# Side-chain changes in a minibinder modelled against PilT

The starting design is a helical minibinder of 84 residues, set against strands, loops and a short helix of the twitching motility protein PilT from Bacillota. All structures and binding outcomes here are computed predictions, not experimental measurements.

Target sequence: MNQLAELLTKAFHQNASDIHLTVGSVPIFRIDGRLVPYKSNVIQPEDTKEMARSIVSDKLWERLEQEREIDLSHGIAGVSRFRVNIFYQRNNLSLAIRVIPIAIPSLEELELPEVLKK

Starting binder sequence: NNGRPLTDAEVFRIGKEVSDQIKDPETRKFLGWLLNEALERARKHKPEVFRALQRMSERQLRRYIRRYLRRLAEVNDIDLEFKQ

A model of the two together, with the target as the first chain:
């Protein structure tokens, strides 16, 4: 599990709604509306770059470099789905991440010829 | 399947074979996990729904699972593409 996946997994299990990753501070989780520092080393420029690289395609990376900001969806199997905003702040990357509840519709909600007939 | 119902194992195997056709590796892992969760929930808690899947031909079940994977992707705001 990479650095970002570890952080997101830990945030999810602490019931965080948001994760903020900015150079110069520790990771910040939003839990029950409060900002909670995550006990770790202070985030360095290489950390946010590596974390962003772990989830951003080459095409989206080009867009990030041109527009200085991107928004994407990211899922971790066994954990949850996340809305990730990545942007430059004083020439360093920052990540603002929201935990999104997953949805698993019931199988019978689709039109199945055999299921629908019953 | 020559008119016999598919076994539990065959349903899950076909599910994996279809999800393995997802182009992007990360999407494949995530939607594959959700598909297995949906199938397990049906097997445990909605046996009549699961039996309806078992009565399909393999071709019918693959088509259904592809449609269901598209629904899973839609409700979770995931871009989904299959190989070929």
């Amino acid at each position: 599990m990479n650095q970002l996946a570890e952080l997101l997994t830990k945030a999810f299990h602490q019931n965080a709604s948001d994760i903020h990753l900015t150079v110069g501070s520790v990771p910040i989780f939003r839990i029950d509306g409060r900002l909670v520092p995550y006990k770790s080393n202070v985030i360095q420029p290489e950390d946010t770059k590596e974390m962003a690289r772990s989830i951003v395609s080459d095409k989206l990376w080009e867009r990030l470099e041109q527009e200085r900001e991107i928004d994407l969806s990211h899922g971790i199997a066994g954990v949850s789905r996340f809305r990730v905003n990545i942007f430059y702040q004083r020439n360093n990357l920052s990540l603002a991440i929201r935990v999104i509840p997953i949805a698993i519709p019931s199988l019978e909600e689709l039109e199945l010829p055999e299921v629908l007939k019953k | 399947n020559n008119g016999r119902p598919l076994t539990d194992a065959e349903v899950f195997r076909i599910g994996k074979e279809v999800s393995d056709q997802i182009k992007d590796p990360e999407t494949r892992k995530f939607l594959g996990w959700l598909l297995n969760e949906a199938l397990e929930r049906a097997r445990k808690h909605k046996p009549e729904v699961f039996r309806a899947l078992q009565r399909m031909s393999e071709r019918q079940l693959r088509r259904y699972i592809r449609r269901y994977l598209r629904r899973l992707a839609e409700v979770n705001d995931i871009d989904l593409e299959f190989k070929q």

On binder helix 2, Phe30 and Trp33 cover the target segment from Gly75 to Arg81, while Leu34 meets target Ile102 and Ile104. On helix 4, Tyr64 and Tyr68 lie against target Leu107 and Leu110, and Asn76 hydrogen-bonds to target Arg81 and Ala103.

Each variant is made from and compared with the reference, the best design so far. Residues belong to the binder unless labelled as the target's.

## Variant 1: glutamine in place of Ala38, tyrosine in place of Asn76

With Gln38 and Tyr76, predicted affinity falls sharply. No reliable complex emerges, so the new contacts are unknown. In the reference, Ala38 rests on target Leu107 and Asn76 fits against target Arg81 and Ala103; either site may lack room for a larger side chain.

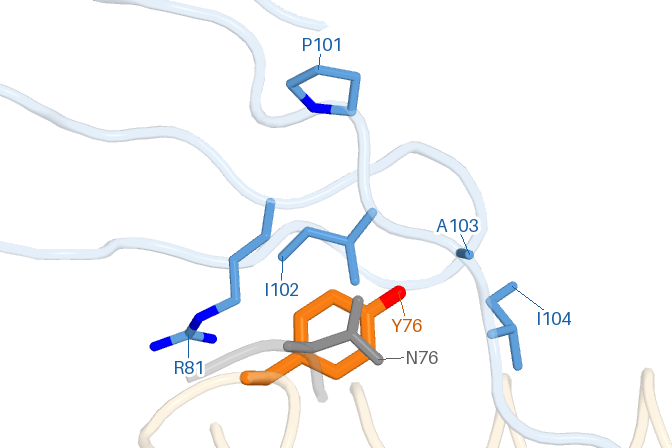
Tyrosine (orange) in place of Asn76 (gray), with target residues including Arg81 and Ala103 in blue. Only one of the repeated predictions is pictured each time, with dashes for its possible hydrogen bonds; the text follows the consensus of the predictions, so the two can differ.

## Variant 2: serine in place of Trp33, arginine in place of Ala42

Ser33 and Arg42 bring a large fall in predicted affinity and leave the binder's placement uncertain. Serine probably cannot replace the broad tryptophan ring over target Ala77, Gly78, Val79 and Ile102. Arginine might also crowd target Leu107, which Ala42 only grazes.

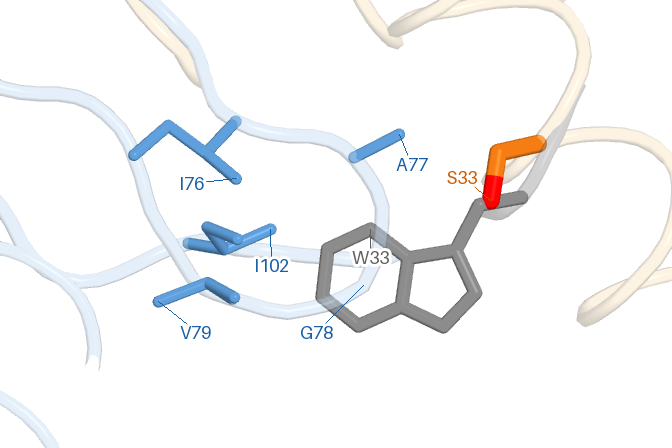
Serine in place of Trp33, beside target Ala77, Gly78, Val79 and Ile102.

## Variant 3: glutamate in place of both Val75 and Asp77

Predicted affinity rises with Glu75 and Glu77. In the loop after helix 4, Asp77 scarcely reaches the target, whereas Glu77 forms salt bridges with target Arg81 and Arg83, plausibly through its extra length. Glu75 keeps valine's contact with target Pro105 but loses Ala103, and nearby Arg71 gains a salt bridge with target Glu109. The mutations' separate effects are unresolved, and both enter the reference.

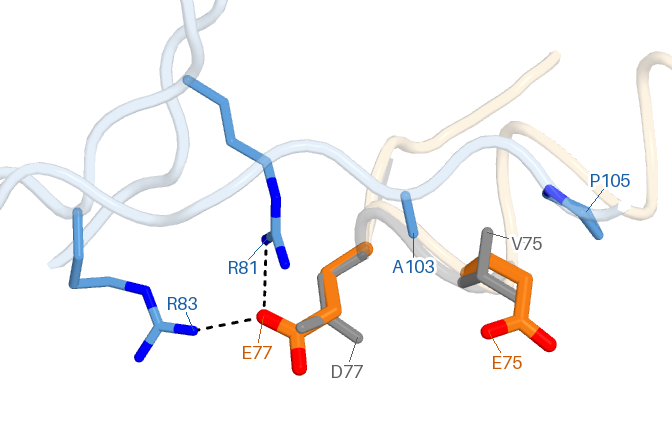
Glutamate in place of Val75 and Asp77, with target Arg81, Arg83, Ala103 and Pro105.

## Variant 4: aspartate in place of Lys29, serine in place of Arg67

Asp29 and Ser67 leave predicted affinity about level, and neither is kept. Position 29 only brushes target Ala77 with either charge. Serine gives up arginine's packing against target Leu110 and its hydrogen bond to the backbone of target Glu111, suggesting that these contribute little.

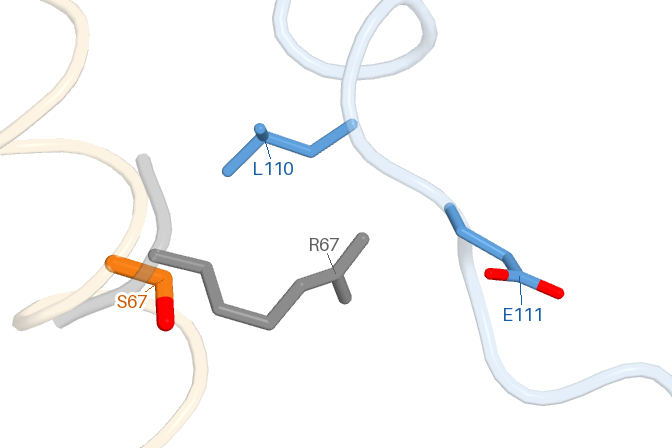
Serine in place of Arg67, near target Leu110 and Glu111.

## Variant 5: isoleucine in place of Arg41, phenylalanine in place of Tyr64

Predicted affinity is essentially unchanged by Ile41 and Phe64, so the reference stands. Position 41 loses contact with target Ile104. Phenylalanine trades tyrosine's hydrogen bond to the backbone of target Leu107 for packing against that residue. The mutations may each be neutral or may offset one another.

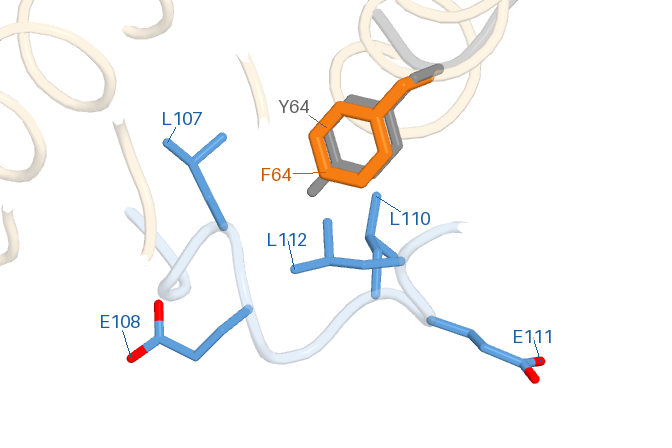
Phenylalanine in place of Tyr64, among target Leu107, Leu110 and Leu112.

## Variant 6: asparagine in place of Lys46, leucine in place of Asn76

A steep fall in predicted affinity follows from Asn46 and Leu76, with no dependable binding arrangement. Neutral asparagine cannot reproduce the salt bridge from Lys46 to target Glu108, and leucine lacks the amide that suits Asn76 to hydrogen bonding at target Arg81 and Ala103. Both losses could matter.

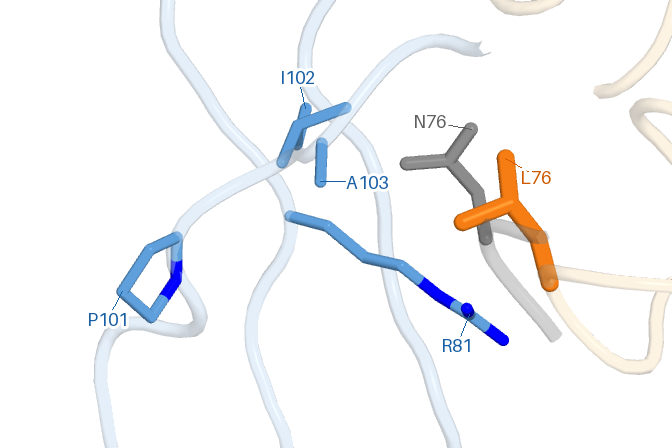
Leucine in place of Asn76, near target Arg81 and Ala103.

## Variant 7: glutamate in place of Ala38, histidine in place of Tyr64

With Glu38 and His64, predicted affinity falls. Glu38 gains a hydrogen bond to the backbone of target Leu107 but approaches the like charge of target Glu108. His64 still meets target Leu110 and Leu112, without tyrosine's hydrogen bond. Phe30, Trp33 and Glu37 also lose contacts, suggesting that helix 2 sits less well.

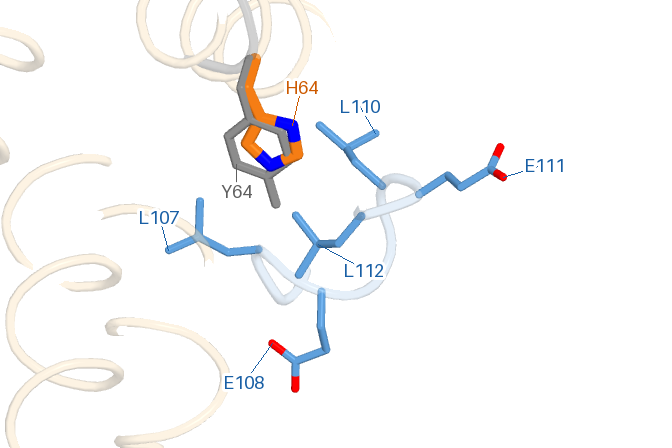
Histidine in place of Tyr64, with target Leu107, Leu110 and Leu112.

## Variant 8: serine in place of Trp33, isoleucine in place of Arg41

Predicted affinity falls heavily for Ser33 with Ile41, and the binder cannot be placed with confidence. Because Ile41 is tolerated in variant 5, the likelier cause is removal of the tryptophan ring from target Val79, Ile102 and their neighbours, consistent with variant 2.

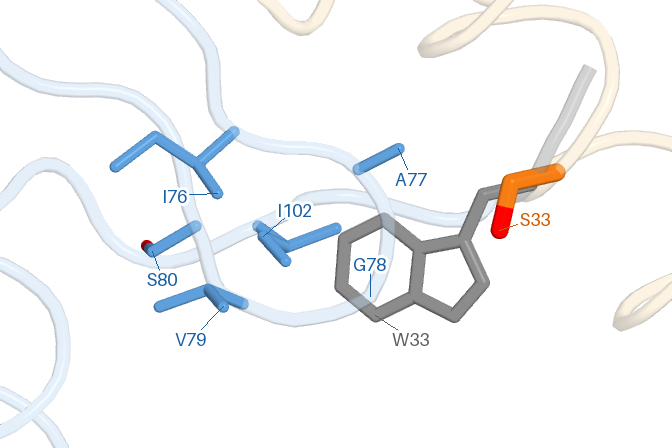
Serine in place of Trp33, near target Ala77, Val79 and Ile102.

## Variant 9: tyrosine in place of Phe30, threonine in place of Tyr68

Combining Tyr30 and Thr68 makes predicted affinity fall steeply, leaving no trustworthy complex. In the reference, Phe30 meets target Gly75, Ile76, Arg81 and Ile102. Tyr68 spans target Pro105, Leu107 and Leu110 and hydrogen-bonds to the proline's backbone, a reach that threonine probably cannot match.

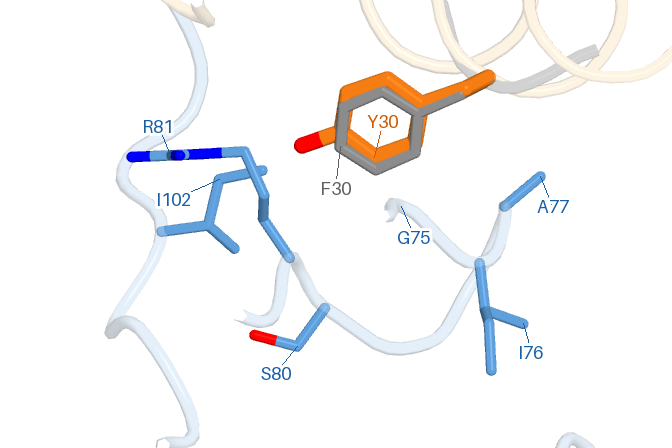
Tyrosine in place of Phe30, beside target Gly75, Ile76, Arg81 and Ile102.

## Variant 10: alanine in place of Glu48, lysine in place of Leu72

For Ala48 with Lys72, the fall in predicted affinity is large and the binding geometry unresolved. Glu48 has no consistent target contact, so suspicion rests on position 72, where a charged side chain replaces a leucine lying against nonpolar target Pro105.

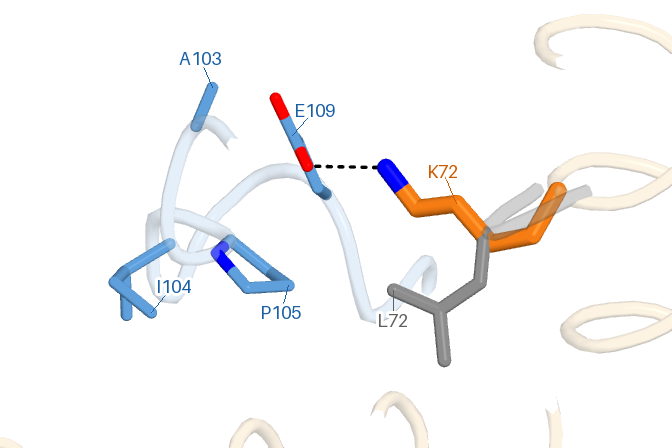
Lysine in place of Leu72, near target Ile104 and Pro105.

## Variant 11: tyrosine in place of Phe30, glycine in place of Leu34

Predicted affinity falls with Tyr30 and Gly34. Tyrosine keeps phenylalanine's contacts and adds a hydrogen bond to the backbone of target Arg81. Glycine nearly abandons leucine's partners, target Ile102 and Ile104, and may destabilize helix 2. That Tyr30 fits here also points toward Thr68 as the greater problem in variant 9.

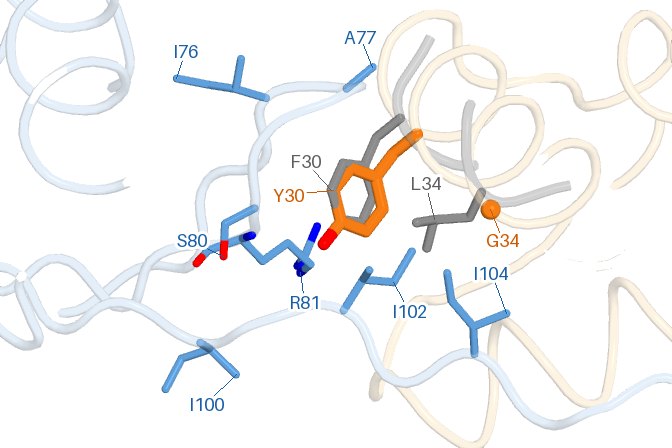
Tyrosine in place of Phe30 and glycine in place of Leu34, with target Arg81, Ile102 and Ile104.

## Variant 12: asparagine in place of Phe30, isoleucine in place of Ala38

Asn30 and Ile38 produce a sharp fall in predicted affinity, without a credible bound structure. Small, polar asparagine is probably a poor substitute for the ring against target Ile76 and Ile102, while branched isoleucine may crowd target Leu107.

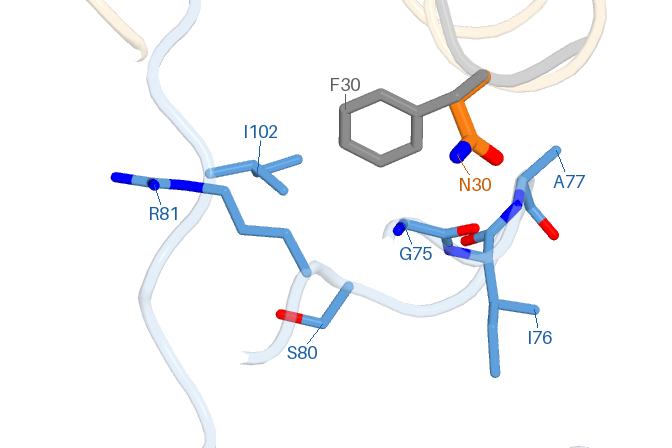
Asparagine in place of Phe30, overlaid on the reference pose near target Ile76, Arg81 and Ile102.

## Variant 13: tyrosine in place of Arg67, tryptophan in place of Tyr68

With Tyr67 and Trp68, predicted affinity falls far below the reference. Position 67 shifts from target Leu110 and Glu111 to Pro113. Trp68 retains target Leu107 and Leu110 but loses both packing and hydrogen bonding at target Pro105, and Arg71 parts from target Pro105 and Glu109. Aromatic bulk alone therefore seems insufficient at position 68.

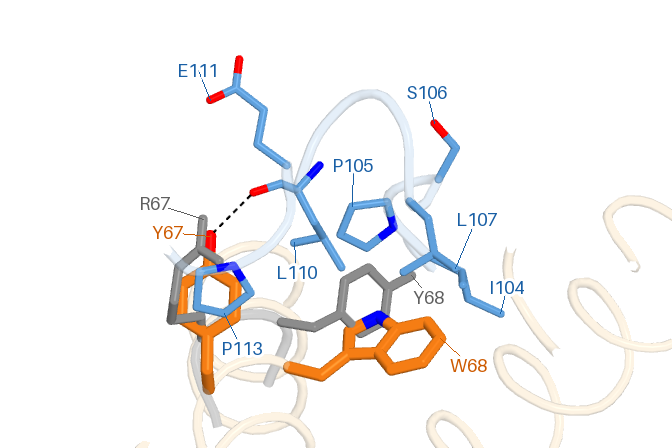
Tyrosine in place of Arg67 and tryptophan in place of Tyr68, with target Pro105, Leu110 and Pro113.

## Variant 14: lysine in place of Glu37, phenylalanine in place of Tyr64

Lys37 and Phe64 give a rise in predicted affinity, and both join the reference. Glu37 touches target Ile104, whereas lysine's longer chain also reaches target Ile102. Phe64 again exchanges a hydrogen bond for packing at target Leu107. The level result of variant 5 suggests a role for Lys37, although neither mutation is tested alone.

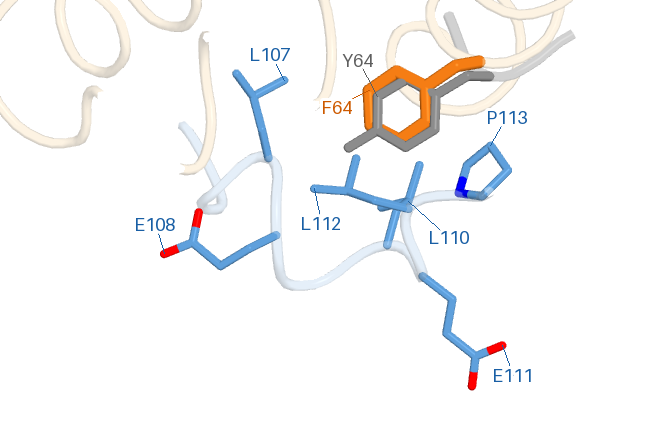
Phenylalanine in place of Tyr64, beside target Leu107, Leu110 and Leu112.

## Variant 15: isoleucine in place of Arg41, glycine in place of Lys46

Predicted affinity falls when Ile41 accompanies Gly46. Position 41 releases target Ile104, and loop position 46 loses its packing and salt bridge with target Glu108. Given variant 5, the missing lysine is the more probable cause.

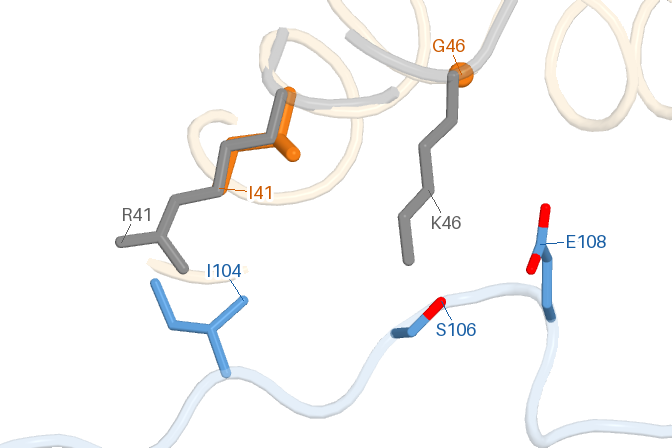
Isoleucine in place of Arg41 and glycine in place of Lys46, near target Ile104 and Glu108.

## Variant 16: tyrosine in place of Phe64, aspartate in place of Glu77

Restoring Tyr64 and Asp77 makes predicted affinity fall. Tyrosine keeps the contacts with target Leu107, Leu110 and Leu112 and regains its hydrogen bond. Aspartate touches target Ser73 but forfeits the salt bridges to target Arg81 and Arg83, making its shorter reach the likelier explanation.

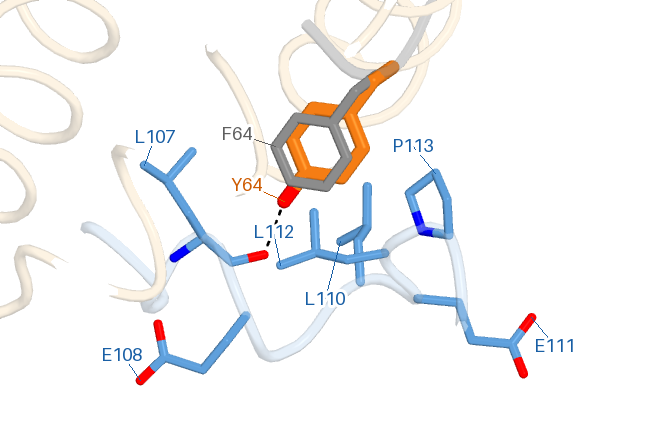
Tyrosine in place of Phe64, among target Leu107, Leu110 and Leu112.

## The final design

Variant 14 is the best overall, with predicted affinity far above that of the start and a confidently modelled interface. It carries lysine in place of Glu37, phenylalanine in place of Tyr64, and glutamate in place of both Val75 and Asp77.

Final binder sequence: NNGRPLTDAEVFRIGKEVSDQIKDPETRKFLGWLLNKALERARKHKPEVFRALQRMSERQLRRFIRRYLRRLAEENEIDLEFKQ

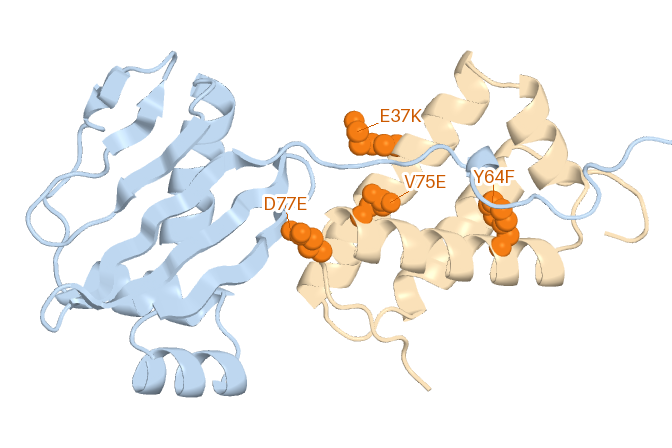
The final complex, with the target pale blue, the binder pale orange and side chains that differ from the start as orange spheres.

## What PilT favors in a binder

The predictions favor a hydrophobic core with polar anchors around it, although paired mutations make each position's role an inference. Helix 2 is best served by aromatic rings at positions 30 and 33, and by Leu34 and the long chain of Lys37 over target Ile102 and Ile104. On helix 4, Phe64 suits the target leucines, Leu72 covers target Ile104 and Pro105, and Tyr68 and Asn76 combine close fit with hydrogen bonds to the target backbone.

At the edges, the predictions favor complementary charges with enough reach: Lys46 for target Glu108, Arg71 for target Glu109, and glutamate at position 77 for target Arg81 and Arg83. Positions 29 and 41 appear more permissive, and position 67 tolerates serine. The changes to avoid, all found in variants with lower predicted affinity, are shrinking Phe30, Trp33 or Leu34, enlarging Ala38, removing the charge of Lys46, adding a charge at position 72, and replacing Tyr68 or Asn76.